# Antibody side chains at the surface of a DUF1653 protein

A tryptophan is the most distinctive residue of the site considered here, lying on a strand among tyrosines and an arginine, with charged loops nearby. The target is a DUF1653 domain-containing protein, possibly a single domain of it, and the binder is an antibody Fv. All structures and binding outcomes here are computed predictions, and none comes from an experiment.

Target: MEEIQLGIYRHYKGKEYEVLGVAHHSETLEELVVYRALYKSDDFGENALWVRPLTMFNESVQVEGKAVPRFQFISKR

Starting design: VH: EVKLLESGGGLVQPGGSLKLSCAASGFTIEDSIMNWVRQAPGKGLEWIGEITPVGGKKNYTPSLKDKFIISRDNAKNTLYLQMIKVRSEDTALYYCVRTLDEQISGLSWGQGTLVTVSA VL: QAVVTQESALTTSPGETVTLTCRSSTGAVTMSNGANWVQEKPDHLFTGLIGGTSYRLPGVPARFSGSLIGDKAALTITGAQTEDEAIYFCALRYGVHLVFGGGTKLTVL

In silico complex, binder last:
């Protein structure tokens, strides 16, 4: 069981999000991180809400040969 | 309406340099991941690299890293591709490509500008 | 050095359902590869169709859908139309790098 710290995270592409909690998909029980964009998207509006599987939220990505968190914890809000 | 308009293509000799431009409208270029992609004659698509919105970090296809410099001018809402010491294999249509929101990664394409490398 | 592989050509008829696939040399395609589908029509006109495996971009007809089928990403055209005759590229993300497949030429007869 993975746990997640609530607060502000930075995506490896640079923008910031607020993690609000972990939800369960009502039919599959898959754990989904609920997070809010801390920016205005030209495509999805201001402070759009997103969900992503907990395992995918917590994974690392390769950047210039180094493993970097997909979302880096920055601070509690 | 999102529009991407590439320019600056043309004939260049091997070993020369060329700087391509992409004028963007309908969105703020600073807030988007911007990419260059090329298509050589009769070939498929090759991702050259991107520049990120926060910090302007540049990521390239490793084999192309020393051949291109991606940059942008936020005041002019314009993306650039500097081509360095071009070779004949660099002959291609060069496309400016916007990644939609970083969560989705969908692609919005310009019309392309042709670069021809010929002695 | 990932290689992305697509069918070279497929033929369908108006009204039929056709599925194009996108395979990764590194293993099963997952949602982390954020599969993109792009349509190329004459005069080298490129239009994005799908991002993030299944997100249909604004303005793209509902007959286009993206998914994962088995170990591959897939683009399905439900009720193909003659104007869908085109070359379709998929792209897979590996970390910060984007790799395109060779493209599938779809003929609609």

Numbering runs sequentially along each chain rather than following an antibody scheme. Each variant is made from, and compared with, the working design, the best found up to that point.

## 1. Heavy-chain V54A and E102D, light-chain S32T and G95S

Heavy-chain V54 rests on target G14 and K15, while heavy-chain E102 hydrogen-bonds to target H11 and Y17. Light-chain S32 bonds to target E59, and the light-chain G95 backbone to target Y12. Per the model, binding falls sharply after these swaps, and no reliable pose remains. The shorter aspartate may fail to reach its partners, but any of the swaps could be responsible.

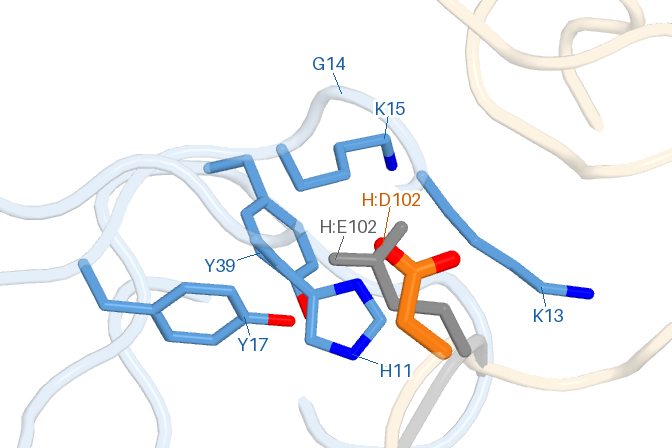
Heavy-chain E102D near target H11, K13 and Y17, with the old side chain gray, the new one orange and target residues blue. In every panel, a dashed line is a polar contact in that particular model; a bond that most other predictions lack is treated as absent in the text.

## 2. Heavy-chain F27L and K57R

Heavy-chain F27 grazes target D42, and heavy-chain K57 forms a salt bridge with target E64. With these swaps, predicted binding stays about where it was, and the working design is unchanged. Leucine also grazes D42, while arginine finds no lasting partner, suggesting that this salt bridge contributes little.

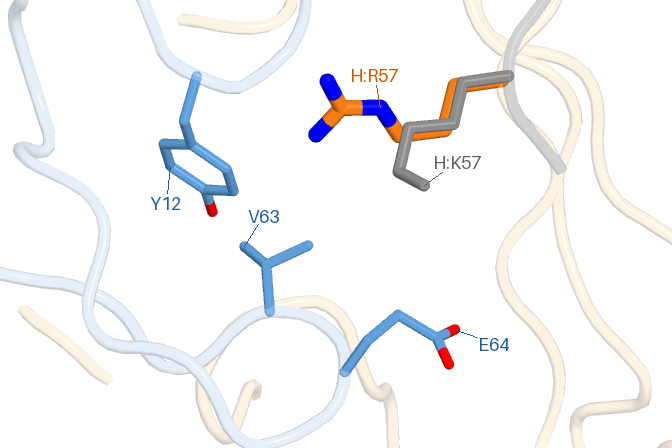
Heavy-chain K57R beside target Y12, V63 and E64.

## 3. Heavy-chain T52V, V54I, E102P and Q103E

In CDR-H2, heavy-chain T52 brushes target K13 and V54 lies on target G14 and K15. In CDR-H3, E102 bonds to target H11 and Y17, and Q103 to target Y17, Y35 and R52. The variant loses predicted affinity. The new valine and isoleucine pack more widely, and the glutamate at 103 pairs with target R52. However, proline gives up the hydrogen bonds at 102, and neighboring CDR-H3 contacts with target D43 and W50 disappear. A disturbed loop may outweigh the added packing.

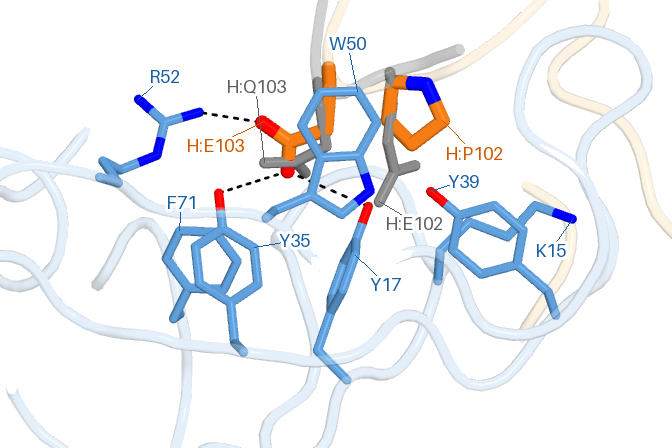
Heavy-chain Q103E and E102P among target Y17, Y35, W50 and R52.

## 4. Heavy-chain D101Y

Heavy-chain D101 hydrogen-bonds to target Y39 and S41 and packs against target F44. This swap pushes predicted binding far downward, and the model cannot place the antibody with confidence. A compact carboxylate accepts hydrogen bonds close to the backbone, an arrangement that tyrosine probably cannot reproduce.

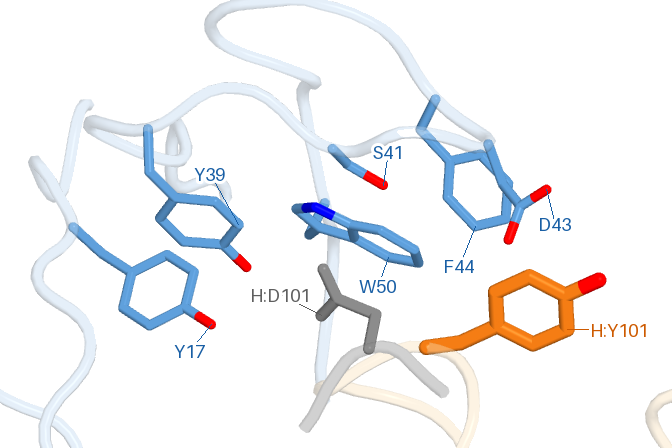
Heavy-chain D101Y near target Y39, S41 and F44.

## 5. Heavy-chain T52W, light-chain G95D

Heavy-chain T52 only skims target K13, and light-chain G95 offers a backbone hydrogen bond to target Y12. Modelled binding improves, and both swaps enter the working design. The tryptophan covers target Y12, K13 and V63, while the aspartate packs on target V61 and Q62 and bonds to the Q62 backbone. Both seem to use surface that the smaller residues leave open, though their contributions cannot be separated.

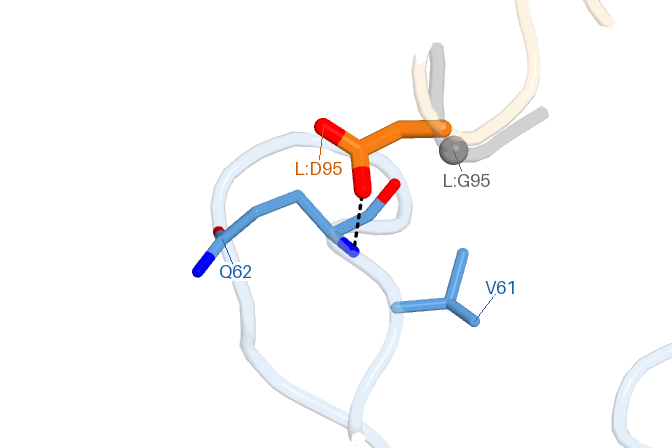
Light-chain G95D beside target V61 and Q62.

## 6. Heavy-chain R98W and E102R

Heavy-chain R98 forms salt bridges with target D42 and D43, and heavy-chain E102 bonds to target H11 and Y17 between target K13 and K15. According to the model, binding drops steeply, with no trustworthy pose. Either swap could be at fault, since one removes a positive charge facing acids and the other introduces one among lysines.

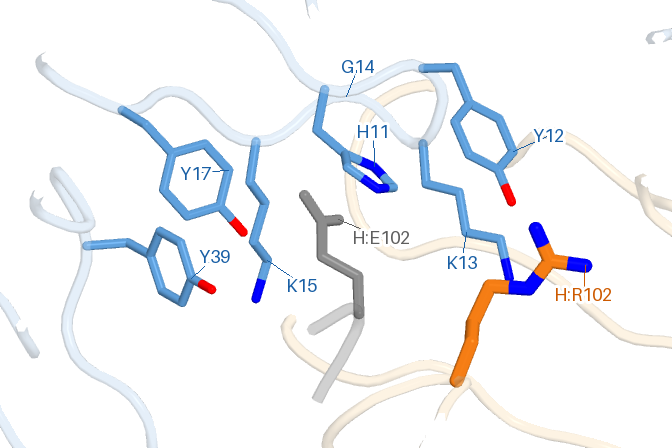
Heavy-chain E102R, laid onto the earlier design's pose, near target H11, K13, K15 and Y17.

## 7. Heavy-chain E102K, light-chain V96T

Heavy-chain E102 has the same polar partners as before, and light-chain V96 packs on target V63. For this pair, predicted binding gets much worse, and the placement of the antibody is again uncertain. Repulsion from target K13 and K15 would explain both this result and the last, although the more polar threonine may also contribute.

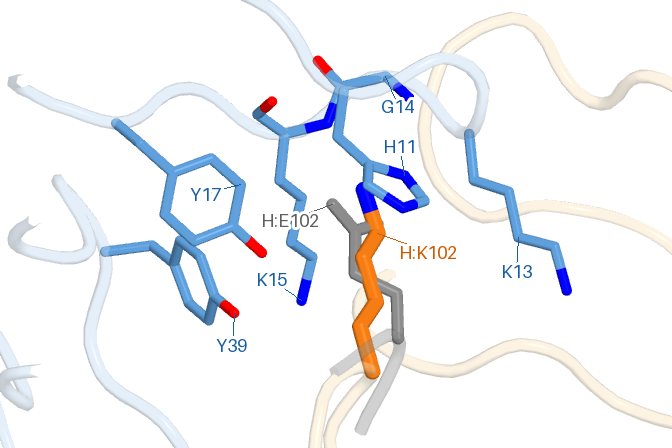
Heavy-chain E102K, overlaid on the earlier design's pose, among target H11, K13, K15 and Y17.

## 8. Light-chain G34Y

Light-chain G34, in CDR-L1, has no persistent contact with the target. The G34Y variant gains predicted affinity and becomes the working design. Tyrosine packs on target M56 and hydrogen-bonds to target R52 and R70, apparently filling a gap with a ring and an uncharged polar tip. Elsewhere, heavy-chain F27 and T28 engage target D42 in place of heavy-chain R98, and heavy-chain E102 loses its packing on target K13 and K15.

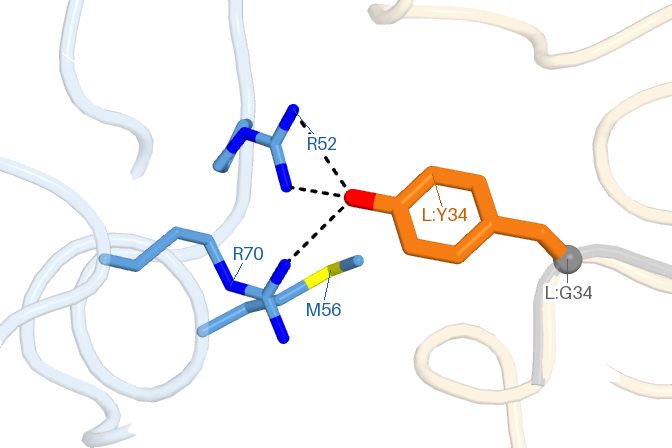
Light-chain G34Y with target R52, M56 and R70.

## 9. Heavy-chain S32Y

Heavy-chain S32, in CDR-H1, likewise has no steady partner. Tyrosine here sends predicted binding downward. It packs on target D42 and bonds to its side chain and backbone, but heavy-chain F27 and T28 lose their hold on that residue, and heavy-chain D101 loses its bond to target S41. The new contacts may simply cost more than they return.

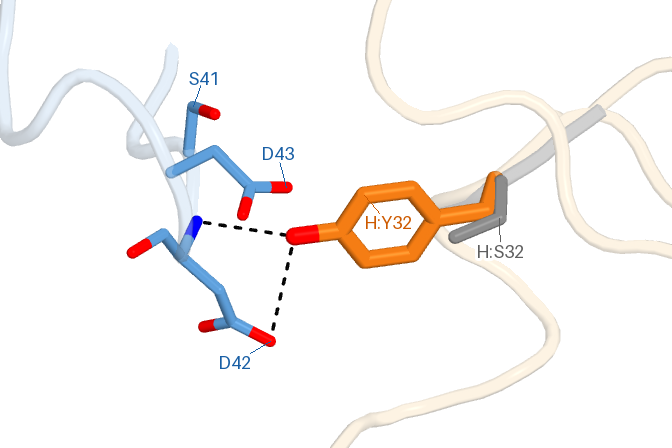
Heavy-chain S32Y beside target S41, D42 and D43.

## 10. Heavy-chain P53S and D101W

Heavy-chain P53 packs on target K15, while heavy-chain D101 bonds to target Y39, S41 and D43 and touches F44. Modelled binding deteriorates against the working design. Serine only brushes K15, and tryptophan engages D43 and F44 but neither Y39 nor S41. The heavy-chain E50 salt bridge to target K13 also goes. Since this large ring still permits a pose, lost hydrogen bonds explain the results at 101 better than bulk alone.

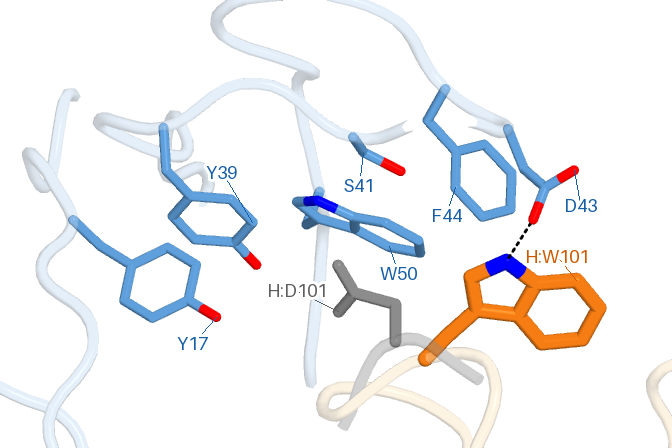
Heavy-chain D101W near target Y39, S41, D43 and F44.

## 11. Heavy-chain S32Y, I33V and V54G, light-chain R93L

Heavy-chain S32 is unengaged, I33 packs on target K13 and V54 on target G14. Light-chain R93 holds a positive charge close to K13. The model has binding moving upward, and all four swaps are carried forward. Tyrosine grips target D42 as before, valine and glycine draw back, and leucine lightly touches target Y12. Removing the repulsion from K13 is a plausible cause, though it is not tested alone. Because S32Y by itself is unfavorable, the gain appears to depend on its companions.

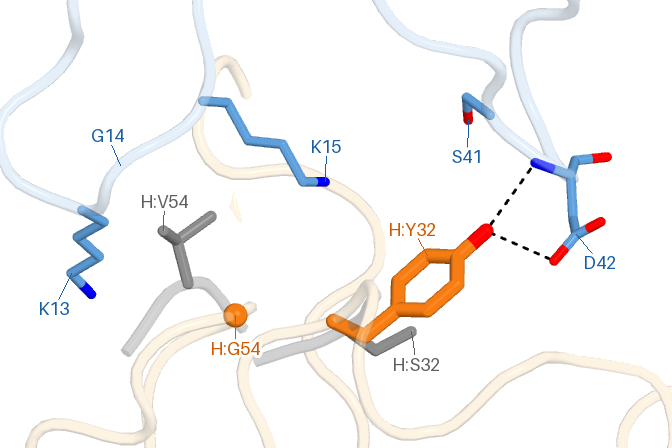
Heavy-chain S32Y and V54G with target K13, G14, K15 and D42.

## 12. Heavy-chain G26H and Q103L, light-chain Y55K and D95W

Heavy-chain G26 grazes target D42, and heavy-chain Q103 bonds to target Y17, Y35 and R52. Light-chain Y55 packs on target F44, and light-chain D95 bonds to the target Q62 backbone. Together, the swaps leave predicted binding far worse. Leucine lies among the target's aromatic rings but keeps only a backbone bond to R52. Lysine scarcely reaches F44, tryptophan packs without bonding to Q62, and histidine adds nothing. The lost hydrogen bonds are a likely cause, though no swap is isolated.

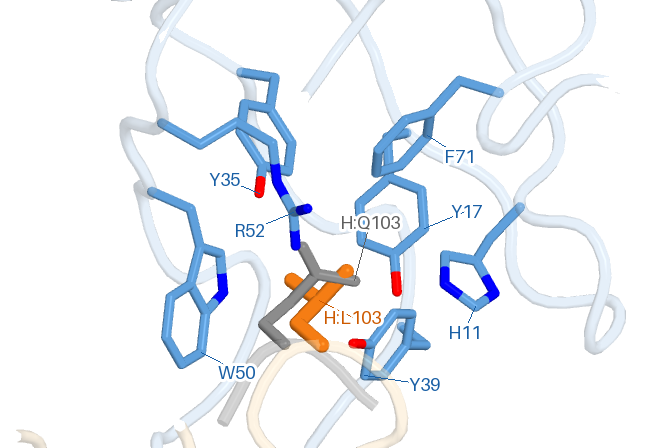
Heavy-chain Q103L among target Y17, Y35, W50, R52 and F71.

## 13. Heavy-chain Y32L, P53N and I104V, light-chain Y55P

Heavy-chain Y32 holds target D42, P53 rests on target K15, and I104 packs on target F44 and W50. Light-chain Y55 also covers F44. This variant is expected to lose affinity. Valine preserves the packing and asparagine adds a bond to the target K13 backbone, but leucine and proline make no lasting contact. The departure of both tyrosines probably accounts for the decline.

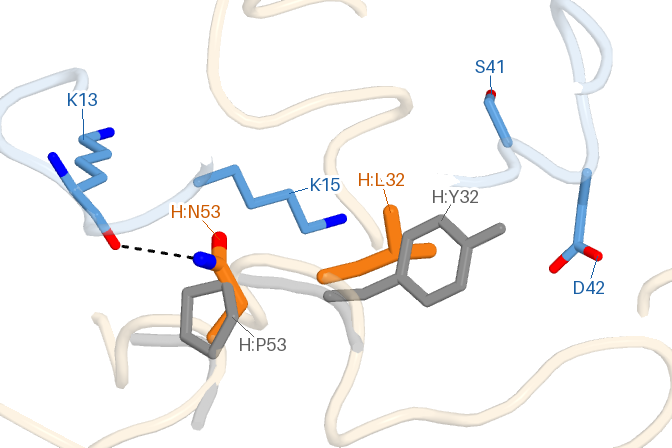
Heavy-chain P53N and Y32L near target K13, K15 and D42.

## 14. Heavy-chain K57H and E102Y

Heavy-chain K57 pairs with target E64, and heavy-chain E102 now only packs against target H11 and K13. These swaps lower predicted binding. Histidine touches E64 without a salt bridge, while tyrosine keeps the packing and adds a bond to the target K15 backbone. As the bridge seems dispensable in variant 2, the loss of negative charge beside the target's lysines is the likelier explanation.

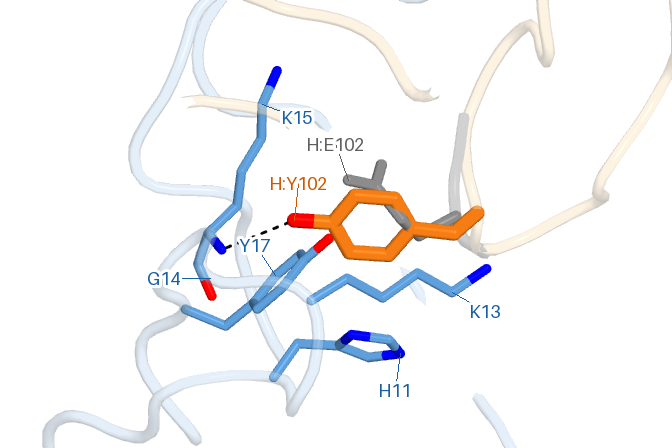
Heavy-chain E102Y with target H11, K13 and K15.

## 15. Heavy-chain Q103F

Heavy-chain Q103 lies against target W50 and hydrogen-bonds to target Y17, Y35 and R52. Modelled binding deteriorates greatly with this single swap. Phenylalanine packs on those same residues but bonds to none, and heavy-chain D101 loses its bond to target Y39. Although aromatic, this pocket appears to need a polar group that satisfies its hydroxyls and arginine.

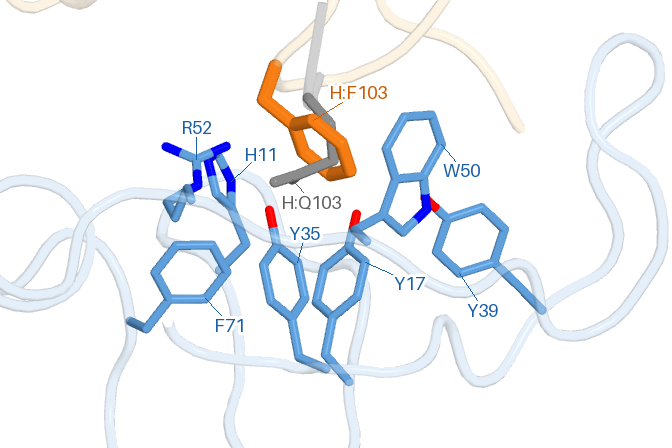
Heavy-chain Q103F among target Y17, Y35, W50 and R52.

## 16. Light-chain Y34R

Light-chain Y34 bonds to target R52 and packs on target M56. Per the model, binding moves downward with arginine. Both contacts vanish and a positive charge sits close to R52, so repulsion probably compounds the loss of the ring.

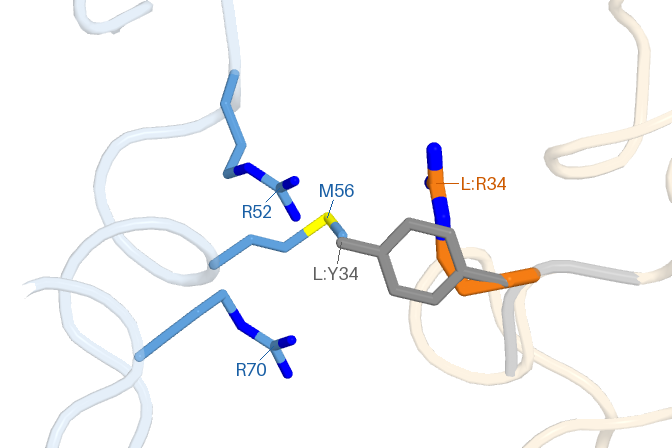
Light-chain Y34R beside target R52, M56 and R70.

## 17. Heavy-chain G26K and D101N, light-chain S32G and L93Y

Heavy-chain G26 skims target D42, and heavy-chain D101 bonds to target Y39. Light-chain S32 bonds to target E59, and light-chain L93 brushes target Y12. With this set, predicted binding gets much worse. Asparagine packs on target F44 and W50 without bonding to Y39, glycine gives up E59, and neither lysine nor tyrosine gains a partner. The result fits a preference for aspartate at 101 but cannot establish it.

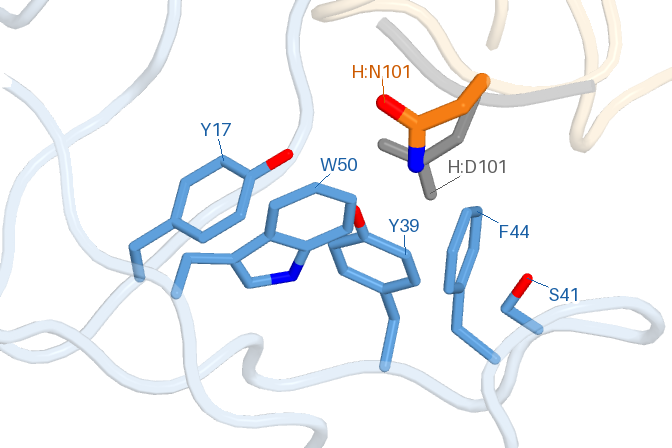
Heavy-chain D101N near target Y39, F44 and W50.

## 18. Light-chain S32W

Light-chain S32 hydrogen-bonds to target E59. The S32W variant loses predicted affinity. Tryptophan keeps a bond to E59 and adds packing on it and target M56, while light-chain D95 slips off target V61. These contacts do not clearly explain the loss.

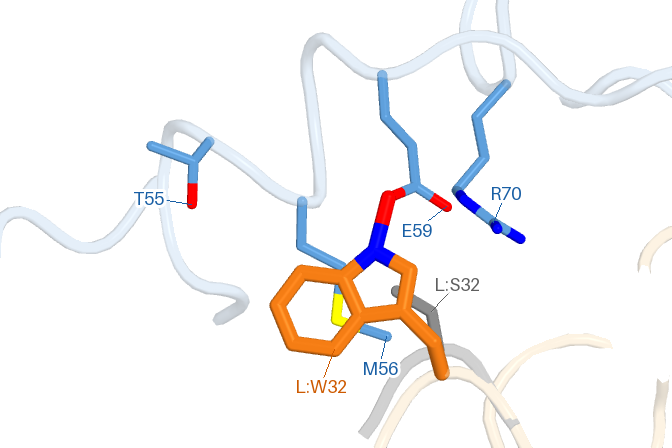
Light-chain S32W beside target M56 and E59.

## What this target wants from a binder

The best design is variant 11, predicted to bind far better than the start and with a confidently modelled interface. It carries heavy-chain S32Y, I33V, T52W and V54G, and light-chain G34Y, R93L and G95D.

Final design: VH: EVKLLESGGGLVQPGGSLKLSCAASGFTIEDYVMNWVRQAPGKGLEWIGEIWPGGGKKNYTPSLKDKFIISRDNAKNTLYLQMIKVRSEDTALYYCVRTLDEQISGLSWGQGTLVTVSA VL: QAVVTQESALTTSPGETVTLTCRSSTGAVTMSNYANWVQEKPDHLFTGLIGGTSYRLPGVPARFSGSLIGDKAALTITGAQTEDEAIYFCALLYDVHLVFGGGTKLTVL

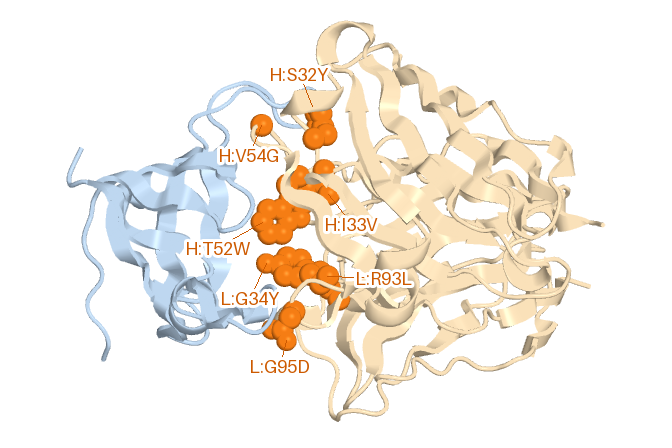
The final complex, with the target pale blue, the binder pale orange and side chains that differ from the start as orange spheres.

The predictions favor a polar CDR-H3 at the center of the interface. Heavy-chain Q103 supplies an amide to target Y17, Y35 and R52, and heavy-chain D101 a short acid to target Y39. Glutamate seems preferred at heavy-chain 102, near target H11 and K13, although it is never changed alone. Heavy-chain I104 and light-chain Y55 provide hydrophobic cover for target F44.

Around this core, the model favors tyrosine at light-chain 34, against target R52 and M56, and a small serine at light-chain 32, facing target E59. It also favors heavy-chain W52 over target Y12 and K13 together with light-chain D95 at target Q62. Heavy-chain Y32 on target D42 is supported only in combination with other swaps.

The predictions argue against positive charge near target K13, K15 or R52, against replacing the central hydrogen bonds with hydrophobic packing, and against added bulk that displaces existing contacts.